An arginine on a surface loop, followed directly by two phenylalanines, marks this site on a bacterial DNA polymerase beta domain protein. The binder is an antibody Fv, with residues numbered sequentially along each chain. Every structure and every effect on binding described here comes from computation, not measurement.

Target sequence: MNLPELTPAQKRLVEELCRRHFVRRLALFGSFARGEGREGSDVDLLVSFLEDREPGLLGLMALQEDLGEAFGRTVDLHTPEDLSRFFRDRVVREAVDLLGLVLR

Starting antibody: VH: QVQLQQSGTELKKPGASVKISCKATGYTFTNDYVEWIKQRPGHGLEWIGEINLDDGSTNYNENFKGKATFTANTSSNTVYMQLSSLTSEDSAVYYCARSHDDDPDHYWGQGTLVTVSA VL: DIVMTQSQKFMSTSVGDRVSVTCKASQNIYDELAWYQEKPGQSPKTLIYSASNRASGVPDRFTGSASGTDFTLTITNVQSEDLAEYFCQQLAYYPSTFGGGTKLEIK

Computed backbone of the complex, before any changes:
Amino acid sequence: MNLPELTPAQKRLVEELCRRHFVRRLALFGSFARGEGREGSDVDLLVSFLEDREPGLLGLMALQEDLGEAFGRTVDLHTPEDLSRFFRDRVVREAVDLLGLVLR
Amino acid sequence: QVQLQQSGTELKKPGASVKISCKATGYTFTNDYVEWIKQRPGHGLEWIGEINLDDGSTNYNENFKGKATFTANTSSNTVYMQLSSLTSEDSAVYYCARSHDDDPDHYWGQGTLVTVSA
Amino acid sequence: DIVMTQSQKFMSTSVGDRVSVTCKASQNIYDELAWYQEKPGQSPKTLIYSASNRASGVPDRFTGSASGTDFTLTITNVQSEDLAEYFCQQLAYYPSTFGGGTKLEIK
């Protein structure tokens, strides 16, 4: 199944979280990006940040939790640096930008 | 046939350092990575990190930053791992392995036993 | 870090049997999973990469399969030389992580 479309309220919350946390890009990858998700599937998100605004581990975990609340699902939040060289090309090919609005 | 040949057994005192070599033979050196793996009895296998033999770039498991340092001599197809400030927790067999780049077969070195004891 | 769980630490079987070694990932790693065989006194050898592809020279009695985050190495027509420890490894995310291993004994 595809990821259920976010309500306008959910989209606004995600956009606000991205602005607050200096997110440059937020993209969906994995099973939901391919339309293969299931009712209990986690949401796999790839995140990058504005230069010199990268959070520490606690900040990243807080953003992951906040995005999970916004999506109403468990979110697995990853940075490009987390991706192994074996997996990175697949993620880049399948990633879908969410909402199209990120901080510059 | 790809072969990875590692240096021999090391017996060390706590606080010392050790440098393990891994020499690759039998393939053309391009876009290759060498990974390092630690094996302790009862603890299974731990990925230490990897080094790109083309540009020398490294990626370390956070648990081994400050402990392990990778270097390479690309003209001799040899990679080195140095372990610093040895403790008994560093006693293990250490493997180098060629990564899965364009060759589906993995090749592991024969392993290097490091024993740290007072 | 992604935890790879091999719930069976020991398994015992007989020549000619079929056995399955399992490995569960703590999150989705897609097909980025390898299986290794470590025989007594030998270094590890790759059996399976990308969850289901046999490495060169590996007999067809070794097969890999996946369902979600559950991965299985199946050995059919077990031979005495299959006495080994079997490990899974995830290769999707840094740091790469291994399962705890499953020792297969042949009786």

The arginine is R85. In the starting model it lies against heavy-chain Y33, forms salt bridges with heavy-chain E35 and E50, and hydrogen-bonds to heavy-chain S99. The light chain follows the target from D82 to F87 and also reaches F29, D44, H78 and R90. Residues named without a chain belong to the target. Each mutant is built from, and compared with, the best antibody so far, called the working design.

The first mutant changes E to Q at heavy-chain position 35 and A to L at light-chain position 92. The glutamate pairs with R85, while the alanine hydrogen-bonds through its backbone to S84 and rests against F87. Together the edits are predicted to diminish binding greatly. No reliable pose emerges, so the cause is uncertain: a lost charge, crowding by leucine, or both.

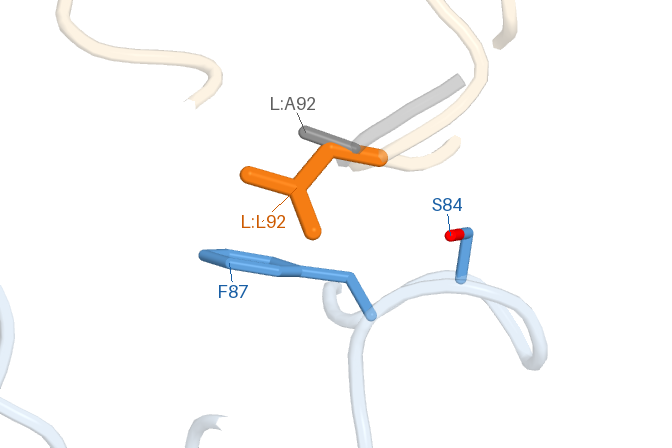
A to L at light-chain position 92 is laid onto the earlier pose near target S84 and F87, with the old side chain gray, the new one orange and target residues blue. Here and below, any dashes link polar atoms that lie close in one sampled model; the text counts only contacts that most of the models share.

Another mutant combines E to D at heavy-chain position 50 with Y to K at light-chain position 94. The glutamate lies along R85 and pairs with its charge. The tyrosine touches L83 and S84 and hydrogen-bonds to the backbones of D82 and R85. A large loss of binding is predicted, and the antibody cannot be placed with confidence. The shorter acid may fall short of R85, or lysine may be unwelcome near the target's arginines.

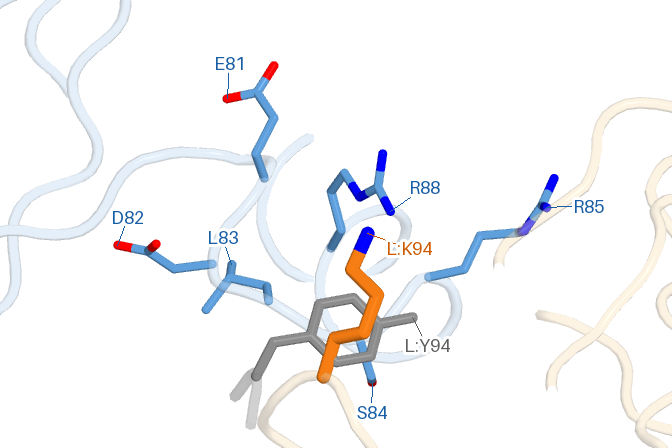
Y to K at light-chain position 94 is shown with target E81 through R85 and R88.

The same residues, with their contacts to R85 and the stretch before it, are next changed from E to V at heavy-chain position 50 and from Y to R at light-chain position 94. This pair is also predicted to diminish binding sharply. There is no trustworthy complex to inspect, but removing an acid and adding a base plausibly suits the neighborhood of R85 poorly.

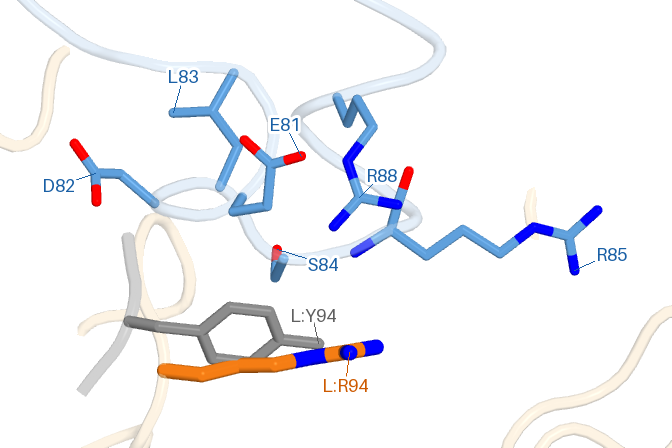
Y to R at light-chain position 94 appears beside target E81 through R85 and R88.

Y to F at light-chain position 93 removes the hydroxyl from a ring that sits among F29, H78, D82, L83 and F87. The edit is predicted to diminish binding. Phenylalanine keeps H78, D82 and L83 but loses F29 and F87, and light-chain Q27 gives up its hydrogen bond to H78. In this background, the hydroxyl may help seat the ring.

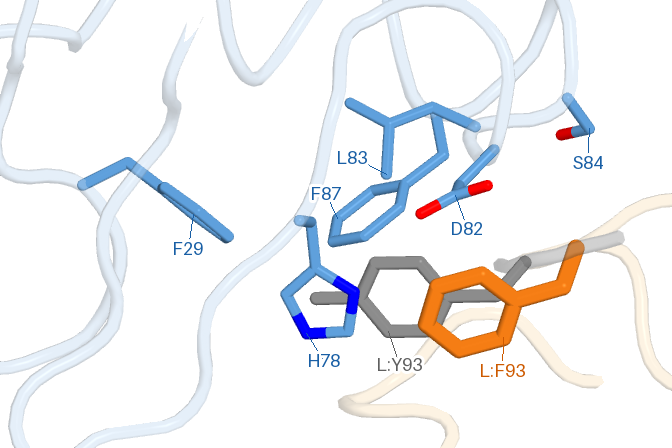
Y to F at light-chain position 93 is drawn among target F29, H78, D82, L83 and F87.

Y to H at light-chain position 30 replaces a ring that touches G30, R34 and F87 and hydrogen-bonds to D44. This is predicted to boost binding, and the mutant becomes the working design. Histidine lies against F29, D44 and F87 and makes a backbone hydrogen bond to R90. Elsewhere, heavy-chain H106 meets F86, while light-chain D31 loses its salt bridge to R90. The smaller ring may let the whole antibody settle more comfortably.

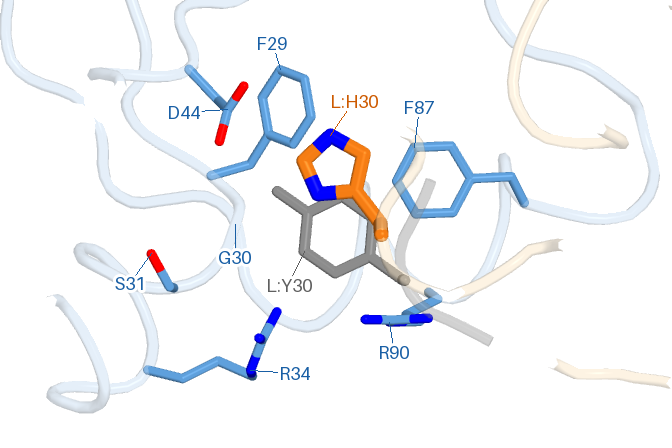
Y to H at light-chain position 30 is shown with target F29, G30, R34, D44, F87 and R90.

D to E at heavy-chain position 101 lengthens a residue that, in the working design, makes a backbone hydrogen bond to R85. Predicted binding is essentially unchanged, and the edit is not kept. Glutamate only grazes R85 and F86, suggesting that the acid's length matters little here.

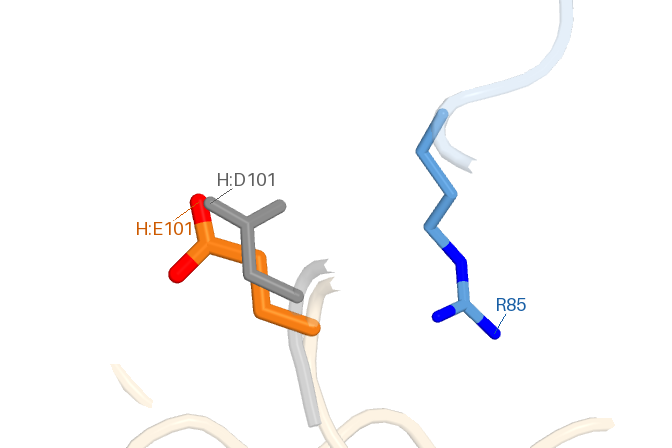
D to E at heavy-chain position 101 appears next to target R85.

The next mutant changes S to N at heavy-chain position 99 and D to M at heavy-chain position 101, both hydrogen-bond partners of R85. Binding is predicted to diminish steeply. Asparagine scarcely reaches R85 or F86. Methionine does meet F86, but heavy-chain H106 loses that ring, and heavy-chain E35 loses its salt bridge. Either edit could be disturbing the polar arrangement around R85.

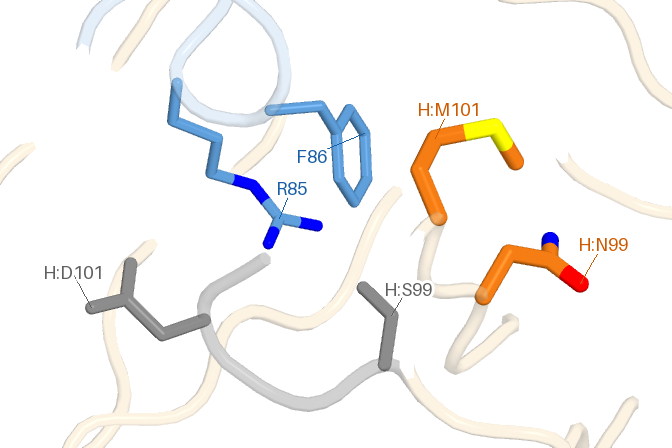
S to N at heavy-chain position 99 and D to M at heavy-chain position 101 are shown with target R85 and F86.

H to N at light-chain position 30 comes with Y to W at light-chain position 93. The histidine contacts F29, D44, F87 and R90, and the tyrosine now contacts H78, D82, L83 and F87. The combination is predicted to diminish binding greatly. Asparagine retains only F87, whereas tryptophan keeps the tyrosine's partners and adds F29. Light-chain D31 regains R90 and light-chain E32 reaches F86, but heavy-chain H106 leaves F86. The gains apparently cannot offset losing the histidine, accommodating a larger ring, or both.

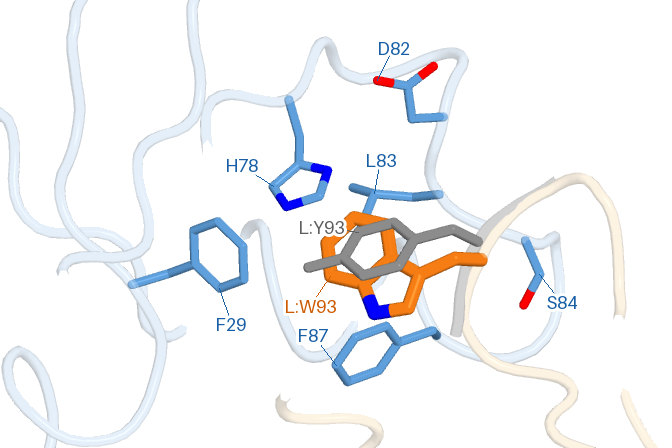
Y to W at light-chain position 93 is drawn among target F29, H78, D82, L83 and F87.

Y to V at heavy-chain position 33 and P to V at heavy-chain position 104 replace residues that lean on R85 and F86, respectively. The prediction is diminished binding. The first valine touches both R85 and F86, and the second has no lasting contact. R85 loses its bonds to heavy-chain E35, E50 and S99, so one or both original residues probably help align it with those partners.

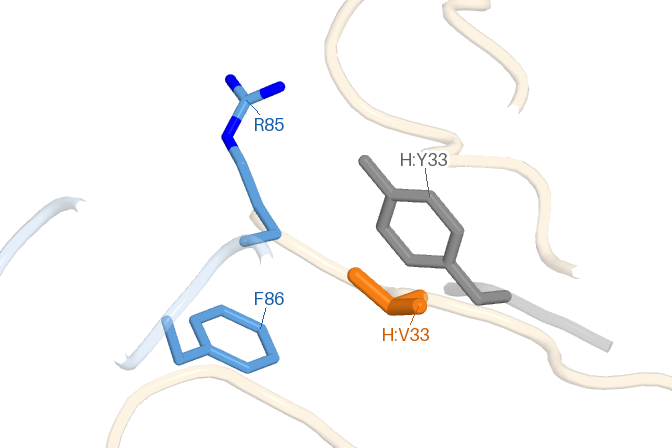
Y to V at heavy-chain position 33 appears with target R85 and F86.

D to W at heavy-chain position 101 is paired with Y to D at light-chain position 93. The original aspartate has a backbone hydrogen bond to R85, and the tyrosine covers H78, D82, L83 and F87. Predicted binding falls far, with no dependable pose. An acid facing D82 and nonpolar side chains is a likely liability, though the bulky tryptophan may contribute.

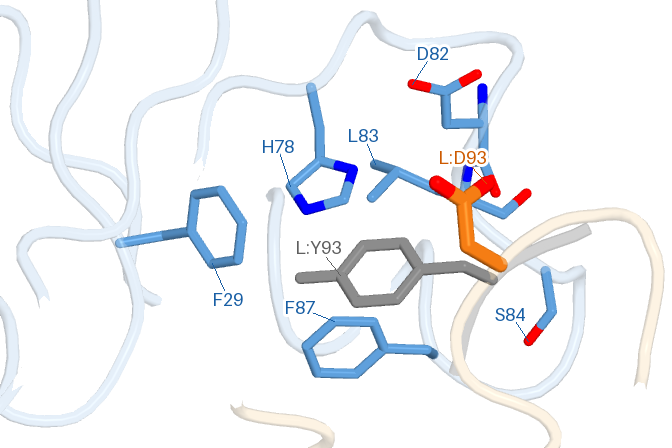
Y to D at light-chain position 93 is laid onto the earlier pose among target F29, H78, D82, L83 and F87.

On its own, E to Y at heavy-chain position 50 replaces an acid that lies along R85 and forms a salt bridge with it. The edit is predicted to diminish binding. Tyrosine finds no stable contact with the target, which suggests that the charge pair is what makes this position useful.

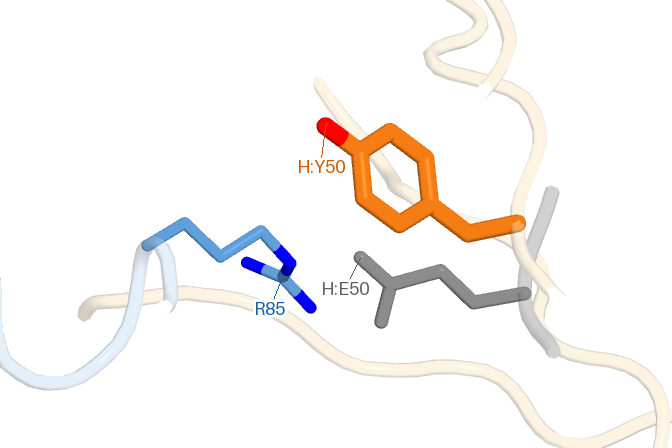
E to Y at heavy-chain position 50 is shown beside target R85.

Y to K at light-chain position 94 now appears alone, replacing the tyrosine that runs along D82 to R85. Predicted binding holds about level, and tyrosine stays. Lysine preserves the backbone bond to D82 and the contacts with L83 and S84, although it nears the like charge of R88, the bond to R85 is gone, and light-chain A92 loses a hydrogen bond to S84. This tolerance hints that the shortened acid at heavy-chain position 50 harmed the earlier lysine mutant, though the backgrounds differ.

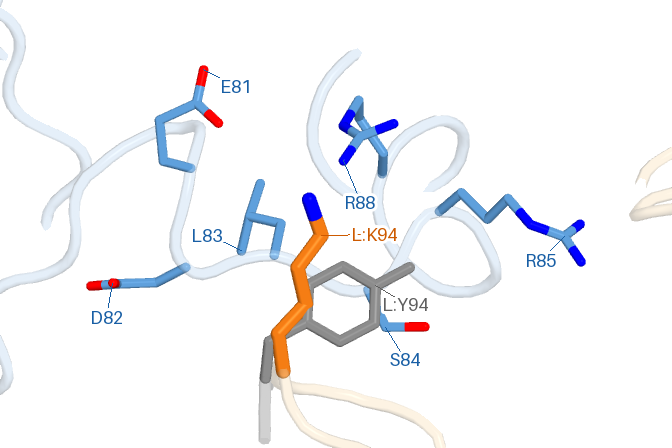
Y to K at light-chain position 94 is drawn with target E81 through R85 and R88.

Y to N at light-chain position 93 puts a small amide in place of the ring covering H78, D82, L83 and F87. This single edit is predicted to diminish binding severely. The model settles on no convincing pose, probably because asparagine cannot supply the ring's broad packing surface.

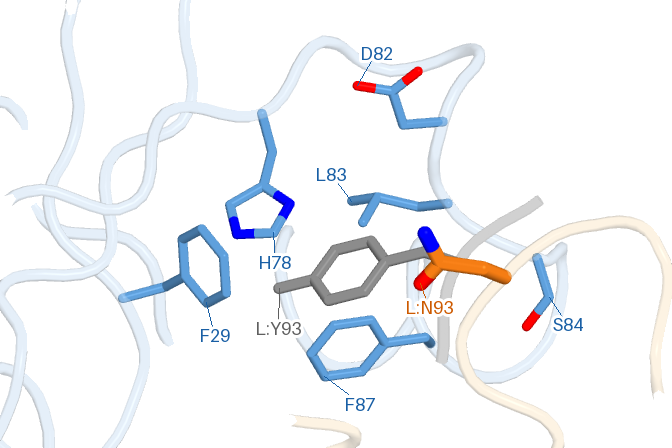
Y to N at light-chain position 93 appears among target F29, H78, D82, L83 and F87.

S to G at heavy-chain position 99 removes a side chain that hydrogen-bonds to R85. Binding is expected to diminish. Glycine makes no persistent contact, so the missing hydroxyl is the simplest explanation, perhaps along with a looser loop.

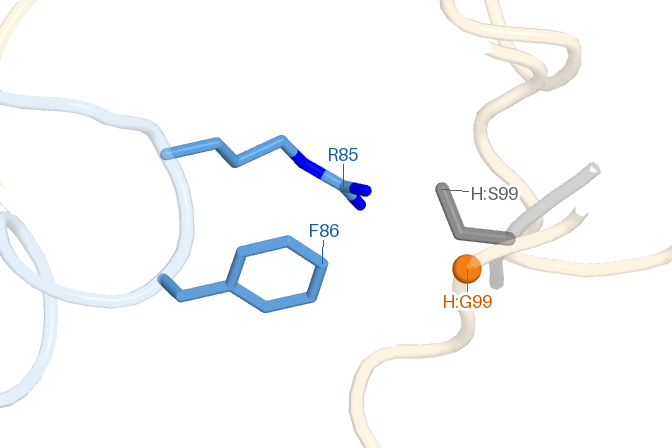
S to G at heavy-chain position 99 is shown with target R85 and F86.

A to M at light-chain position 92 enlarges the residue that holds S84 by its backbone and touches F87. The mutant is predicted to diminish binding greatly and yields no reliable complex. Like the earlier leucine mutant, it suggests that there is little room where the two backbones meet.

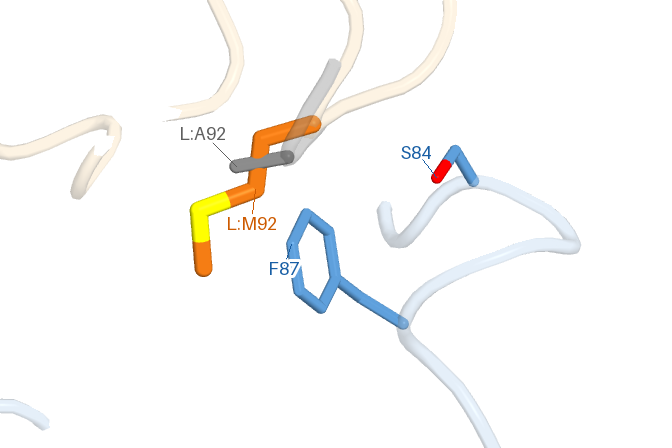
A to M at light-chain position 92 is drawn near target S84 and F87.

H to F at heavy-chain position 106 is combined with Y to F at light-chain position 93. The histidine rests on F86, and the tyrosine on H78, D82, L83 and F87. The pair is predicted to boost binding, and both edits enter the working design. Each phenylalanine keeps its predecessor's partners, and heavy-chain D102 now lies against R85 in a salt bridge. A less polar ring may suit F86. However, the heavy-chain edit is never tested alone, and the light-chain edit fared worse alone in a different background, so neither can take the credit.

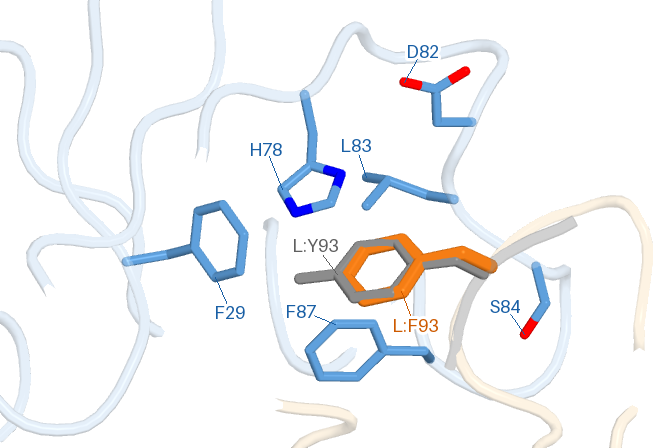
Y to F at light-chain position 93 is shown among target F29, H78, D82, L83 and F87.

F to E at light-chain position 93 exchanges the ring against H78, D82, L83 and F87 for an acid. A steep drop in binding is predicted, with no well-defined pose. Glutamate probably sacrifices nonpolar packing while bringing a like charge toward D82.

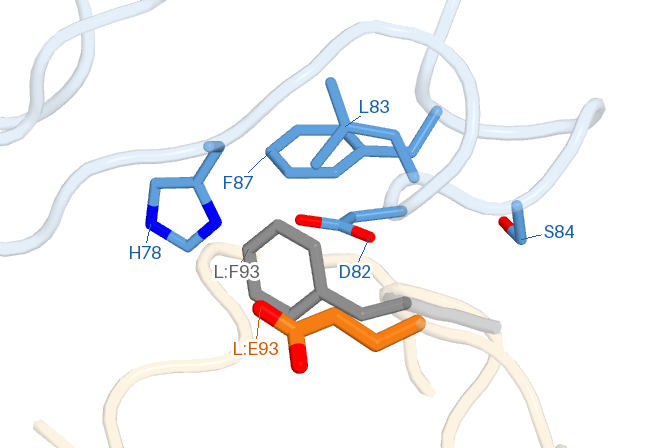
F to E at light-chain position 93 appears with target H78, D82, L83, S84 and F87.

The best design overall carries Y to H at light-chain position 30, Y to F at light-chain position 93 and H to F at heavy-chain position 106. It is predicted to bind far better than the starting antibody, with moderate confidence in the modelled interface.

Final antibody: VH: QVQLQQSGTELKKPGASVKISCKATGYTFTNDYVEWIKQRPGHGLEWIGEINLDDGSTNYNENFKGKATFTANTSSNTVYMQLSSLTSEDSAVYYCARSHDDDPDFYWGQGTLVTVSA VL: DIVMTQSQKFMSTSVGDRVSVTCKASQNIHDELAWYQEKPGQSPKTLIYSASNRASGVPDRFTGSASGTDFTLTITNVQSEDLAEYFCQQLAFYPSTFGGGTKLEIK

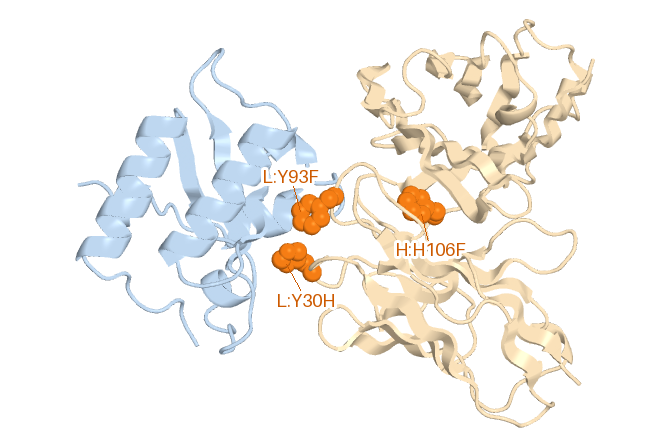
The whole final complex shows the target in pale blue and the antibody in pale orange, with side chains that differ from the start as orange spheres.

The predictions favor a binder that surrounds R85 with polar partners: glutamates at heavy-chain positions 35 and 50 and serine at heavy-chain position 99, with heavy-chain Y33 and P104 retained nearby and heavy-chain D102 adding a salt bridge. They favor rings against the neighboring surface, namely histidine at light-chain position 30 against F29, D44 and F87 and, as a pair, phenylalanines at heavy-chain position 106 against F86 and at light-chain position 93 against H78, L83 and F87. Light-chain position 92 is best left as alanine, its backbone bonded to S84.

There is some latitude for glutamate at heavy-chain position 101 and lysine at light-chain position 94. The changes to avoid are removing the partners of R85, adding bulk at light-chain position 92, and placing a small polar or acidic side chain at light-chain position 93.